Changing a Nanobody Against a DUF2147 Protein

The target is a DUF2147 domain-containing protein from Devosia.

Target sequence: MRDSRYDVTLCGDGTQLCAELVWLGNGADNAENLPYLNTLLIDHAQQTRPNQWKGDLHIYGQTAAGTITQVSADQITLKGCVAFVICKSYQMYRYVE

Starting nanobody, numbered sequentially along the chain: EVQLAESGGGLVEPGGSLRLSCAASGRTSGLYAMGWGRQAPGKQRELVATIISEGRIIYVDSVKGRFTISRDNAKNTVYLQMNSLKPEDTAVYYCNAVRDGFLNLWKLSWGQGTQVTVSS

Computed backbone of the complex, before any changes:
Amino acid sequence: MRDSRYDVTLCGDGTQLCAELVWLGNGADNAENLPYLNTLLIDHAQQTRPNQWKGDLHIYGQTAAGTITQVSADQITLKGCVAFVICKSYQMYRYVE
Amino acid sequence: EVQLAESGGGLVEPGGSLRLSCAASGRTSGLYAMGWGRQAPGKQRELVATIISEGRIIYVDSVKGRFTISRDNAKNTVYLQMNSLKPEDTAVYYCNAVRDGFLNLWKLSWGQGTQVTVSS
Repeated sequence: MRDSRYDVTLCGDGTQLCAELVWLGNGADNAENLPYLNTLLIDHAQQTRPNQWKGDLHIYGQTAAGTITQVSADQITLKGCVAFVICKSYQMYRYVE
Repeated sequence: EVQLAESGGGLVEPGGSLRLSCAASGRTSGLYAMGWGRQAPGKQRELVATIISEGRIIYVDSVKGRFTISRDNAKNTVYLQMNSLKPEDTAVYYCNAVRDGFLNLWKLSWGQGTQVTVSS
């Protein structure tokens, strides 16, 4: 069961990517995370390839270098890097009610 | 929150040595990495060295062979041994720590910094 949901859209001039945190649950709806609910975690990331965007990821009052890759119609990989060289990838799947 | 306390900065002549320490306290479960950045006057903060929980170490090229990062996991403390210091090493040195956050993303914390000055 997932603990967060995101609204991922094309924004700006229609080629840029935005992602808003729209739901938290299953223990993630806690005091550390609730301040970011309904905020843009990715704001106007720039398209670098047909299936890839790069931009800043905003969470915990911090900015991380983010790479977003659409790997299929239903799956996005988000890679975030902090402290210059510390990177981790996160898989996001299309939500189905 | 992770709190970071740096120490060991000071004034040293070229060719000298300093040892920096940084102790992490507070929310230290899930610490993934600890390391050092530095910021010289009028410049952006840059990587110096980082040590990851698996033991992998990364240095910026300008300090390789001169600086050694090490960690005492029992104390959540990281050290930076700085040898053969040069005037271009003059900067405020900032400790950082990376712990797990939600979304498999990391939460980065920085210390207040310790001044290192290399001058004749």

Every structure and effect described here comes from computational prediction, and none is measured.

Problem: Is predicted binding up, down or flat after W106->L in the binder's CDR3?

Solution: Up. The starting nanobody has no reliable placement on the target. L106 now rests against target V82, I86, C87 and K88, and its backbone hydrogen-bonds to target Q62. Leucine probably fits this strand surface more easily than bulky tryptophan. This design becomes the parent sequence, the best so far and the base for further changes.

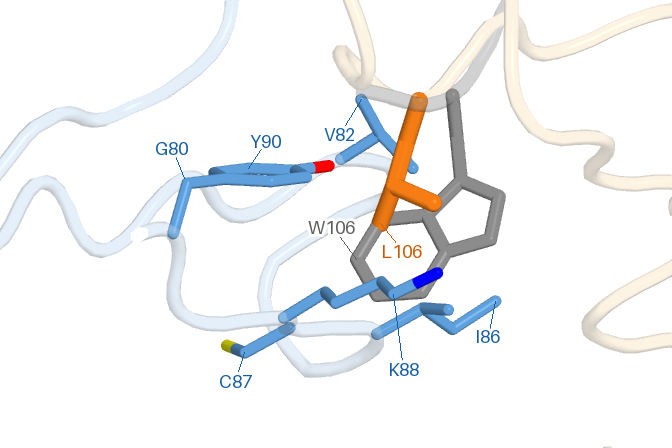
W106->L near target V82, I86, C87 and K88, with the old side chain gray, the new one orange and target residues blue. These views use one predicted model apiece and draw its polar contacts as dashes; a bond that most other predictions lack is treated as absent in the text.

Problem: With V98->M, N104->G and L105->D in CDR3, how is the design expected to bind compared with the parent sequence?

Solution: Far more weakly. In the parent, V98 touches target V82 and I86, N104 touches target Y90, and L105 touches target I59 and Y90. Now the model cannot place the binder with confidence. Putting aspartate's charge against hydrophobic residues is a plausible cause, though it is not tested alone. The parent stays.

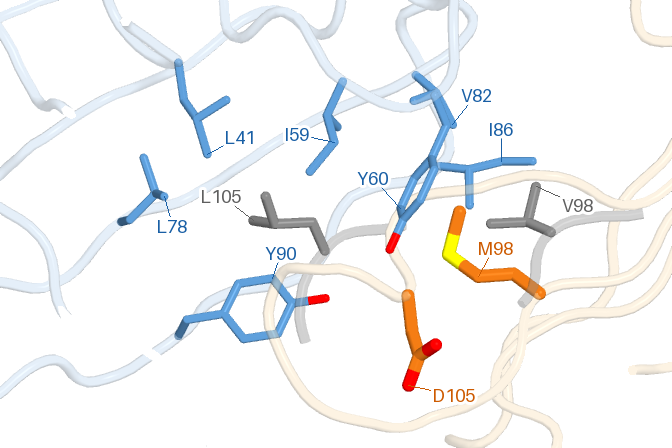
V98->M and L105->D near target I59, V82, I86 and Y90.

Problem: What is the predicted consequence for binding of T50->L and I58->F in CDR2?

Solution: A decline. T50 lies against target I86 and I58 against target V85, and with both enlarged, the binder's position becomes uncertain. There may be too little room for the pair. We discard both changes.

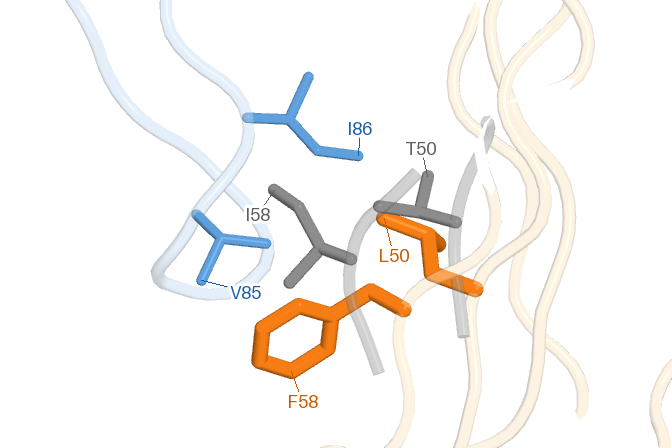
T50->L and I58->F beside target V85 and I86.

Problem: Do F102->S and N104->G in CDR3 send predicted binding up, down or nowhere?

Solution: Up. F102 leans on target A28 and N33, whereas S102 hydrogen-bonds to target N30, E32 and N33, keeping the backbone bond to target Y60. A small hydroxyl seems well suited to this polar loop. G104 trades packing on target Y90 for a backbone hydrogen bond to it. The two changes share the credit, and both enter the parent sequence.

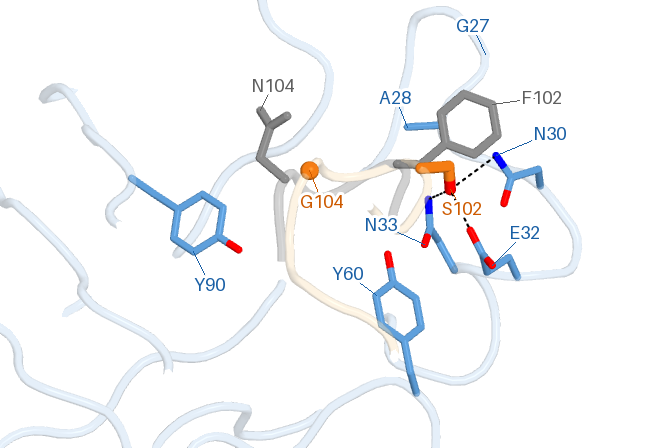
F102->S and N104->G with target N30, E32, N33, Y60 and Y90.

Problem: How should a design with I58->Y and L106->W bind relative to the parent sequence?

Solution: More weakly, by prediction. Y58 keeps the contact with target V85. W106 covers the same residues as leucine but loses the backbone hydrogen bonds to target Q62 and Y90, suggesting that the larger ring displaces the CDR3 backbone. Neither change is kept.

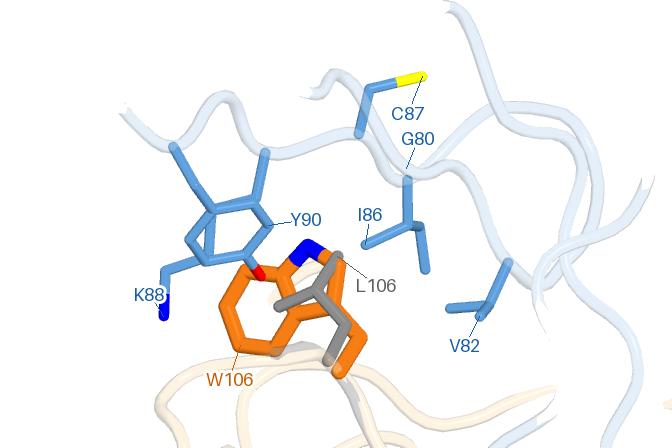
L106->W against target V82, I86, C87 and K88.

Problem: What do T50->L, S102->N and L106->W together do to modelled binding?

Solution: They cause a large decline. L50 still touches target I86, but N102 loses serine's hydrogen bonds to target N30 and N33. W106 gains a bond to the backbone of target C87 while losing the one to target Y90. The thinner polar network may be responsible, though we cannot divide the blame. The parent stands.

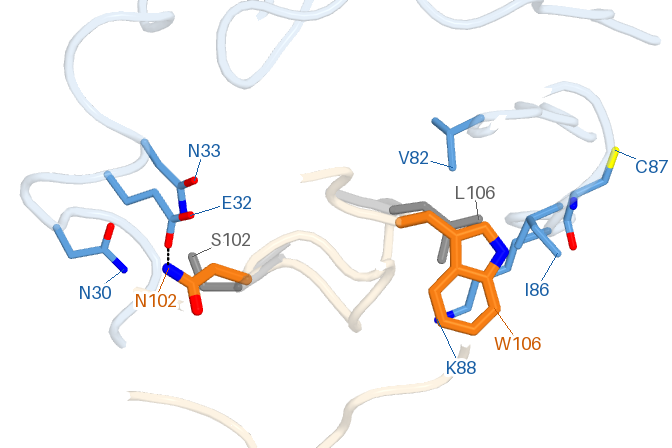
S102->N and L106->W with target N30, E32, N33, I86 and C87.

Problem: After L108->S in CDR3, is predicted binding up, down or flat?

Solution: Up. Serine keeps leucine's backbone hydrogen bond to target Q62 and its contact with target V82. It gives up target A83, which binder W110 now touches. The smaller side chain may let that framework tryptophan settle closer. S108 joins the parent sequence.

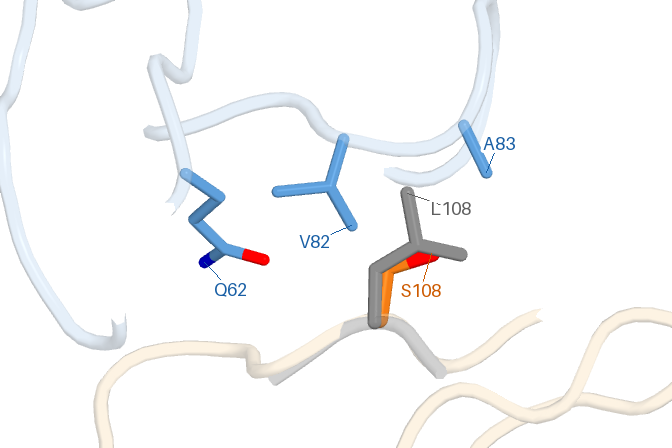
L108->S beside target Q62, V82 and A83.

Problem: How does expected binding with V98->L, D100->R and S108->L compare with that of the parent sequence?

Solution: It is much weaker. D100, in CDR3, forms a salt bridge with target K88, and R100 puts a positive charge beside that lysine instead. Repulsion is a likely contributor, but restoring L108 also undoes a predicted gain, and here it misses target V82. L98 keeps valine's contacts. We drop all three.

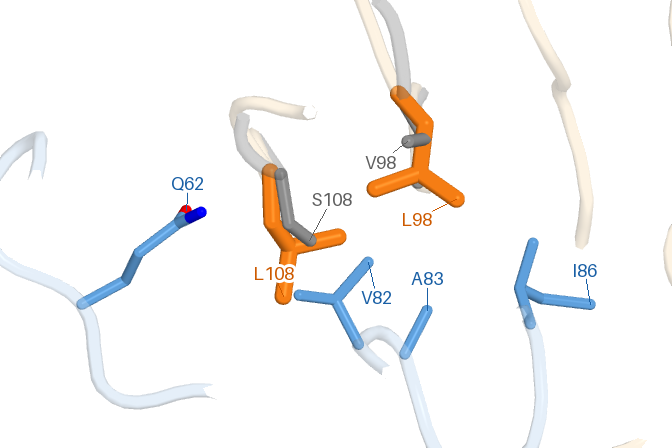
V98->L and S108->L near target Q62, V82, A83 and I86.

Problem: What consequence for binding is predicted from R99->K and L105->F in CDR3?

Solution: Essentially none. F105 adds target Y6 to leucine's contacts with target I59 and Y90. Meanwhile K99 fails to hold arginine's salt bridge to target E32, and binder R27 loses its own bridge there. A gain and a loss may be cancelling. The parent is unchanged.

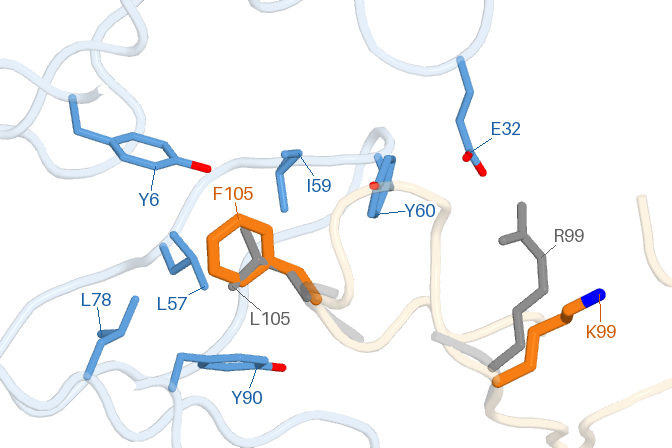
R99->K and L105->F with target Y6, E32, I59 and Y90.

Problem: Up, down or flat: where does modelled binding go after I52->Y and I58->K in CDR2, plus L105->F?

Solution: Up. With R99 intact, F105 nestles among target Y6, L57, I59, L78 and Y90, a hydrophobic pocket that leucine only partly reaches. Y52 grazes target V85 and I86, where isoleucine makes no steady contact, and K58 lets go of target V85. Filling the pocket is the likeliest explanation, although it is not isolated. All three changes pass into the parent sequence.

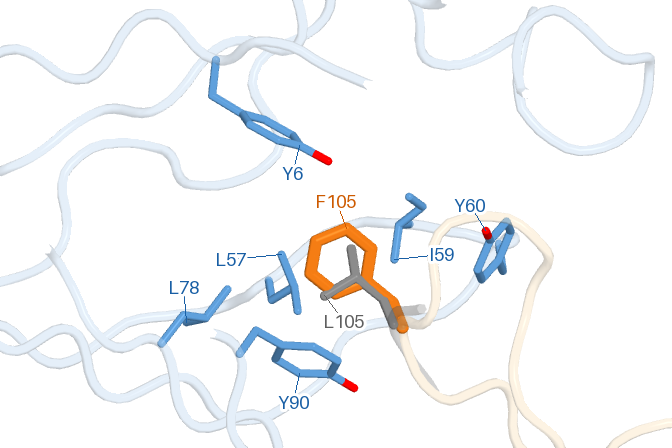
L105->F among target Y6, L57, I59, L78 and Y90.

Problem: Compared with the parent sequence, how tightly is a design with Y52->F, R99->K and S108->I predicted to bind?

Solution: Far less tightly. Again the salt bridges from binder positions 99 and 27 to target E32 disappear, although binder K107 forms one. I108 adds bulk without new contacts, and F52 only brushes target I86. Lost charge pairing and crowding at 108 may both contribute. We keep the parent.

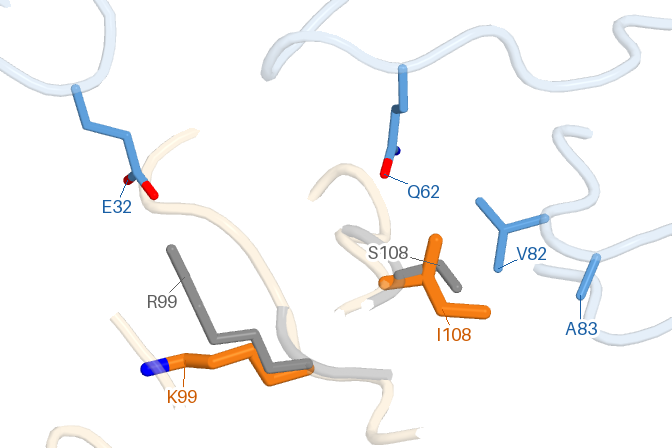
R99->K and S108->I with target E32, Q62, V82 and A83.

Problem: What does D100->W do to predicted binding?

Solution: It brings a decline. Tryptophan lies against target K88 but cannot replace the salt bridge, and binder G104 loses its backbone hydrogen bond to that lysine. This single change suggests that charge pairing is worth more here than added surface. D100 stays.

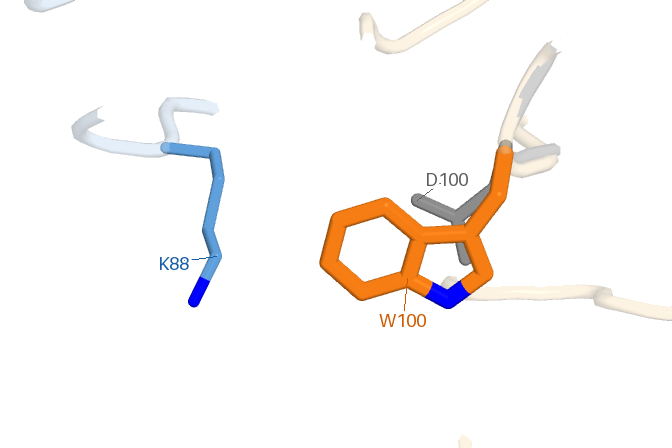
D100->W next to target K88.

Problem: Is expected binding up, down or flat with V98->T and L106->A?

Solution: Down. T98 retains target I86 but loses target V82. A106 keeps both backbone hydrogen bonds, yet of leucine's four packing partners it reaches only target V82. Both changes remove hydrophobic cover from the same patch, which probably explains the loss. Neither is adopted.

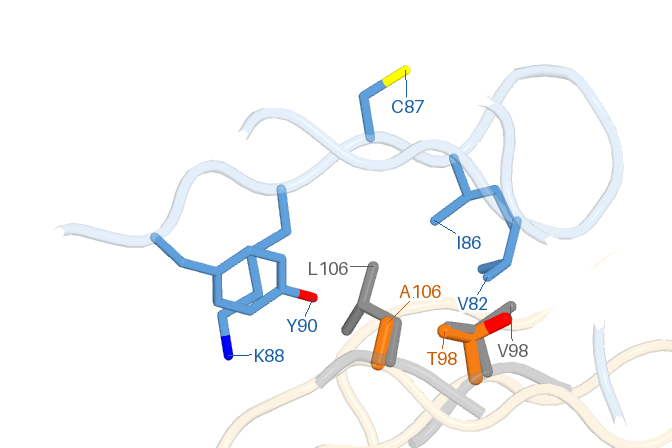
V98->T and L106->A over target V82, I86, C87 and K88.

Problem: How does a design with Y52->R and G101->N bind in the model, relative to the parent sequence?

Solution: Much more weakly. R52 grazes target C87 instead of target V85 and I86. G101 in CDR3 scarcely meets the target, while N101 rests on target Y60, and neighboring S102 loses its bond to target N30. The loop may need glycine's flexibility, but these modest shifts do not explain so large a drop. The parent remains.

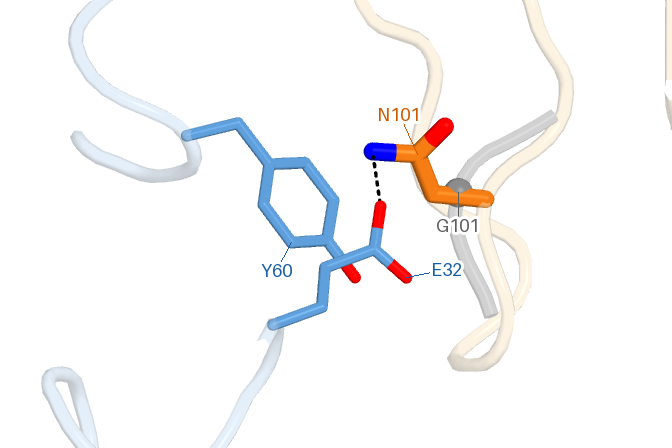
G101->N near target E32 and Y60.

Problem: What is the modelled effect on binding of G104->F, F105->Y and S108->D?

Solution: A large decline, despite new contacts. F104 reaches target Y6, Y90 and M92 but loses glycine's backbone bond to target K88. Y105 shifts away from target Y6 and L78, hydrogen-bonding to the backbone of target L57 and Q62. D108 adds a bond to target Q62. Binder S102, however, loses its bonds to target N30 and E32, so the loop seems to rearrange at the expense of an anchor. We carry none of these forward.

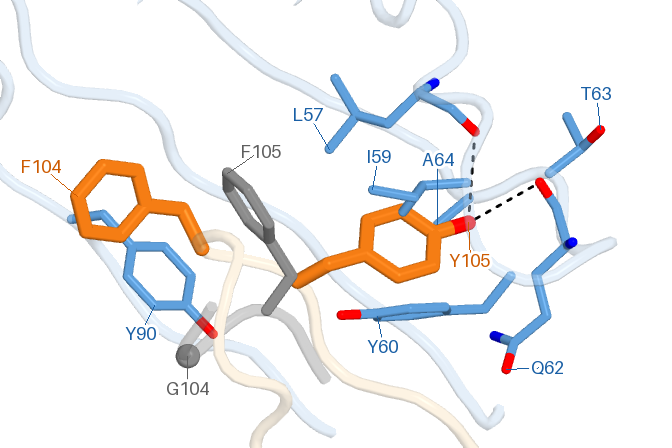
G104->F and F105->Y with target L57, I59, Y60, Q62 and Y90.

Problem: Does S108->R leave predicted binding up, down or flat?

Solution: Far down. Arginine keeps the backbone bond to target Q62 and adds a hydrogen bond to the backbone of target A83, but loses contact with target V82. In CDR1, binder Y32 separates from target C87 and K88, and binder R27 from target E32. The long side chain may tilt the whole nanobody. S108 stays.

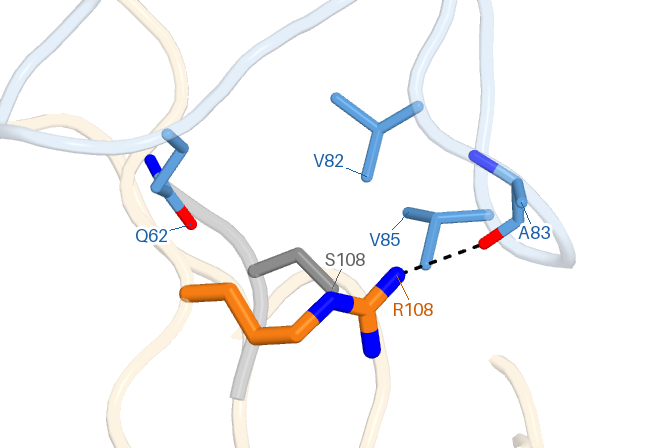
S108->R beside target Q62, V82, A83 and V85.

The best design overall carries I52->Y, I58->K, F102->S, N104->G, L105->F, W106->L and L108->S. It has a confidently modelled interface and is predicted to bind far better than the start.

Final sequence: EVQLAESGGGLVEPGGSLRLSCAASGRTSGLYAMGWGRQAPGKQRELVATIYSEGRIKYVDSVKGRFTISRDNAKNTVYLQMNSLKPEDTAVYYCNAVRDGSLGFLKSSWGQGTQVTVSS

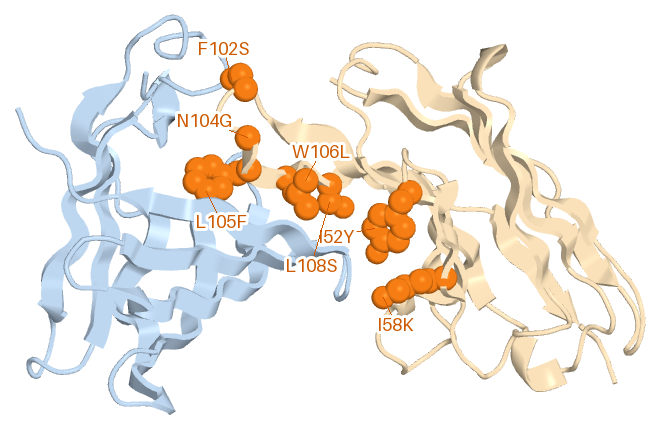
The whole final complex, with the target pale blue, the binder pale orange and side chains that differ from the start as orange spheres.

So what does this target want? The predictions favor an interface carried by CDR3. Binder F105 fills the pocket of target Y6, L57, I59, L78 and Y90, while medium-sized hydrophobic side chains, V98 and L106, cover target V82 and I86. Binder S102 hydrogen-bonds to the target's N30, E32 and N33, and binder R99 and D100 pair with target E32 and K88 respectively. Small residues at binder positions 101, 104 and 108 appear to let the backbone lie close and bond to target Y60, Q62, K88 and Y90.

The predictions argue most directly against tryptophan at binder positions 100 and 106 and against leucine or arginine at 108. Less certainly, since these come with other changes, they disfavor leucine at 50, lysine at 99, arginine at 100, a polar group at 105 and alanine at 106. New contacts seem to help only when the existing anchors survive.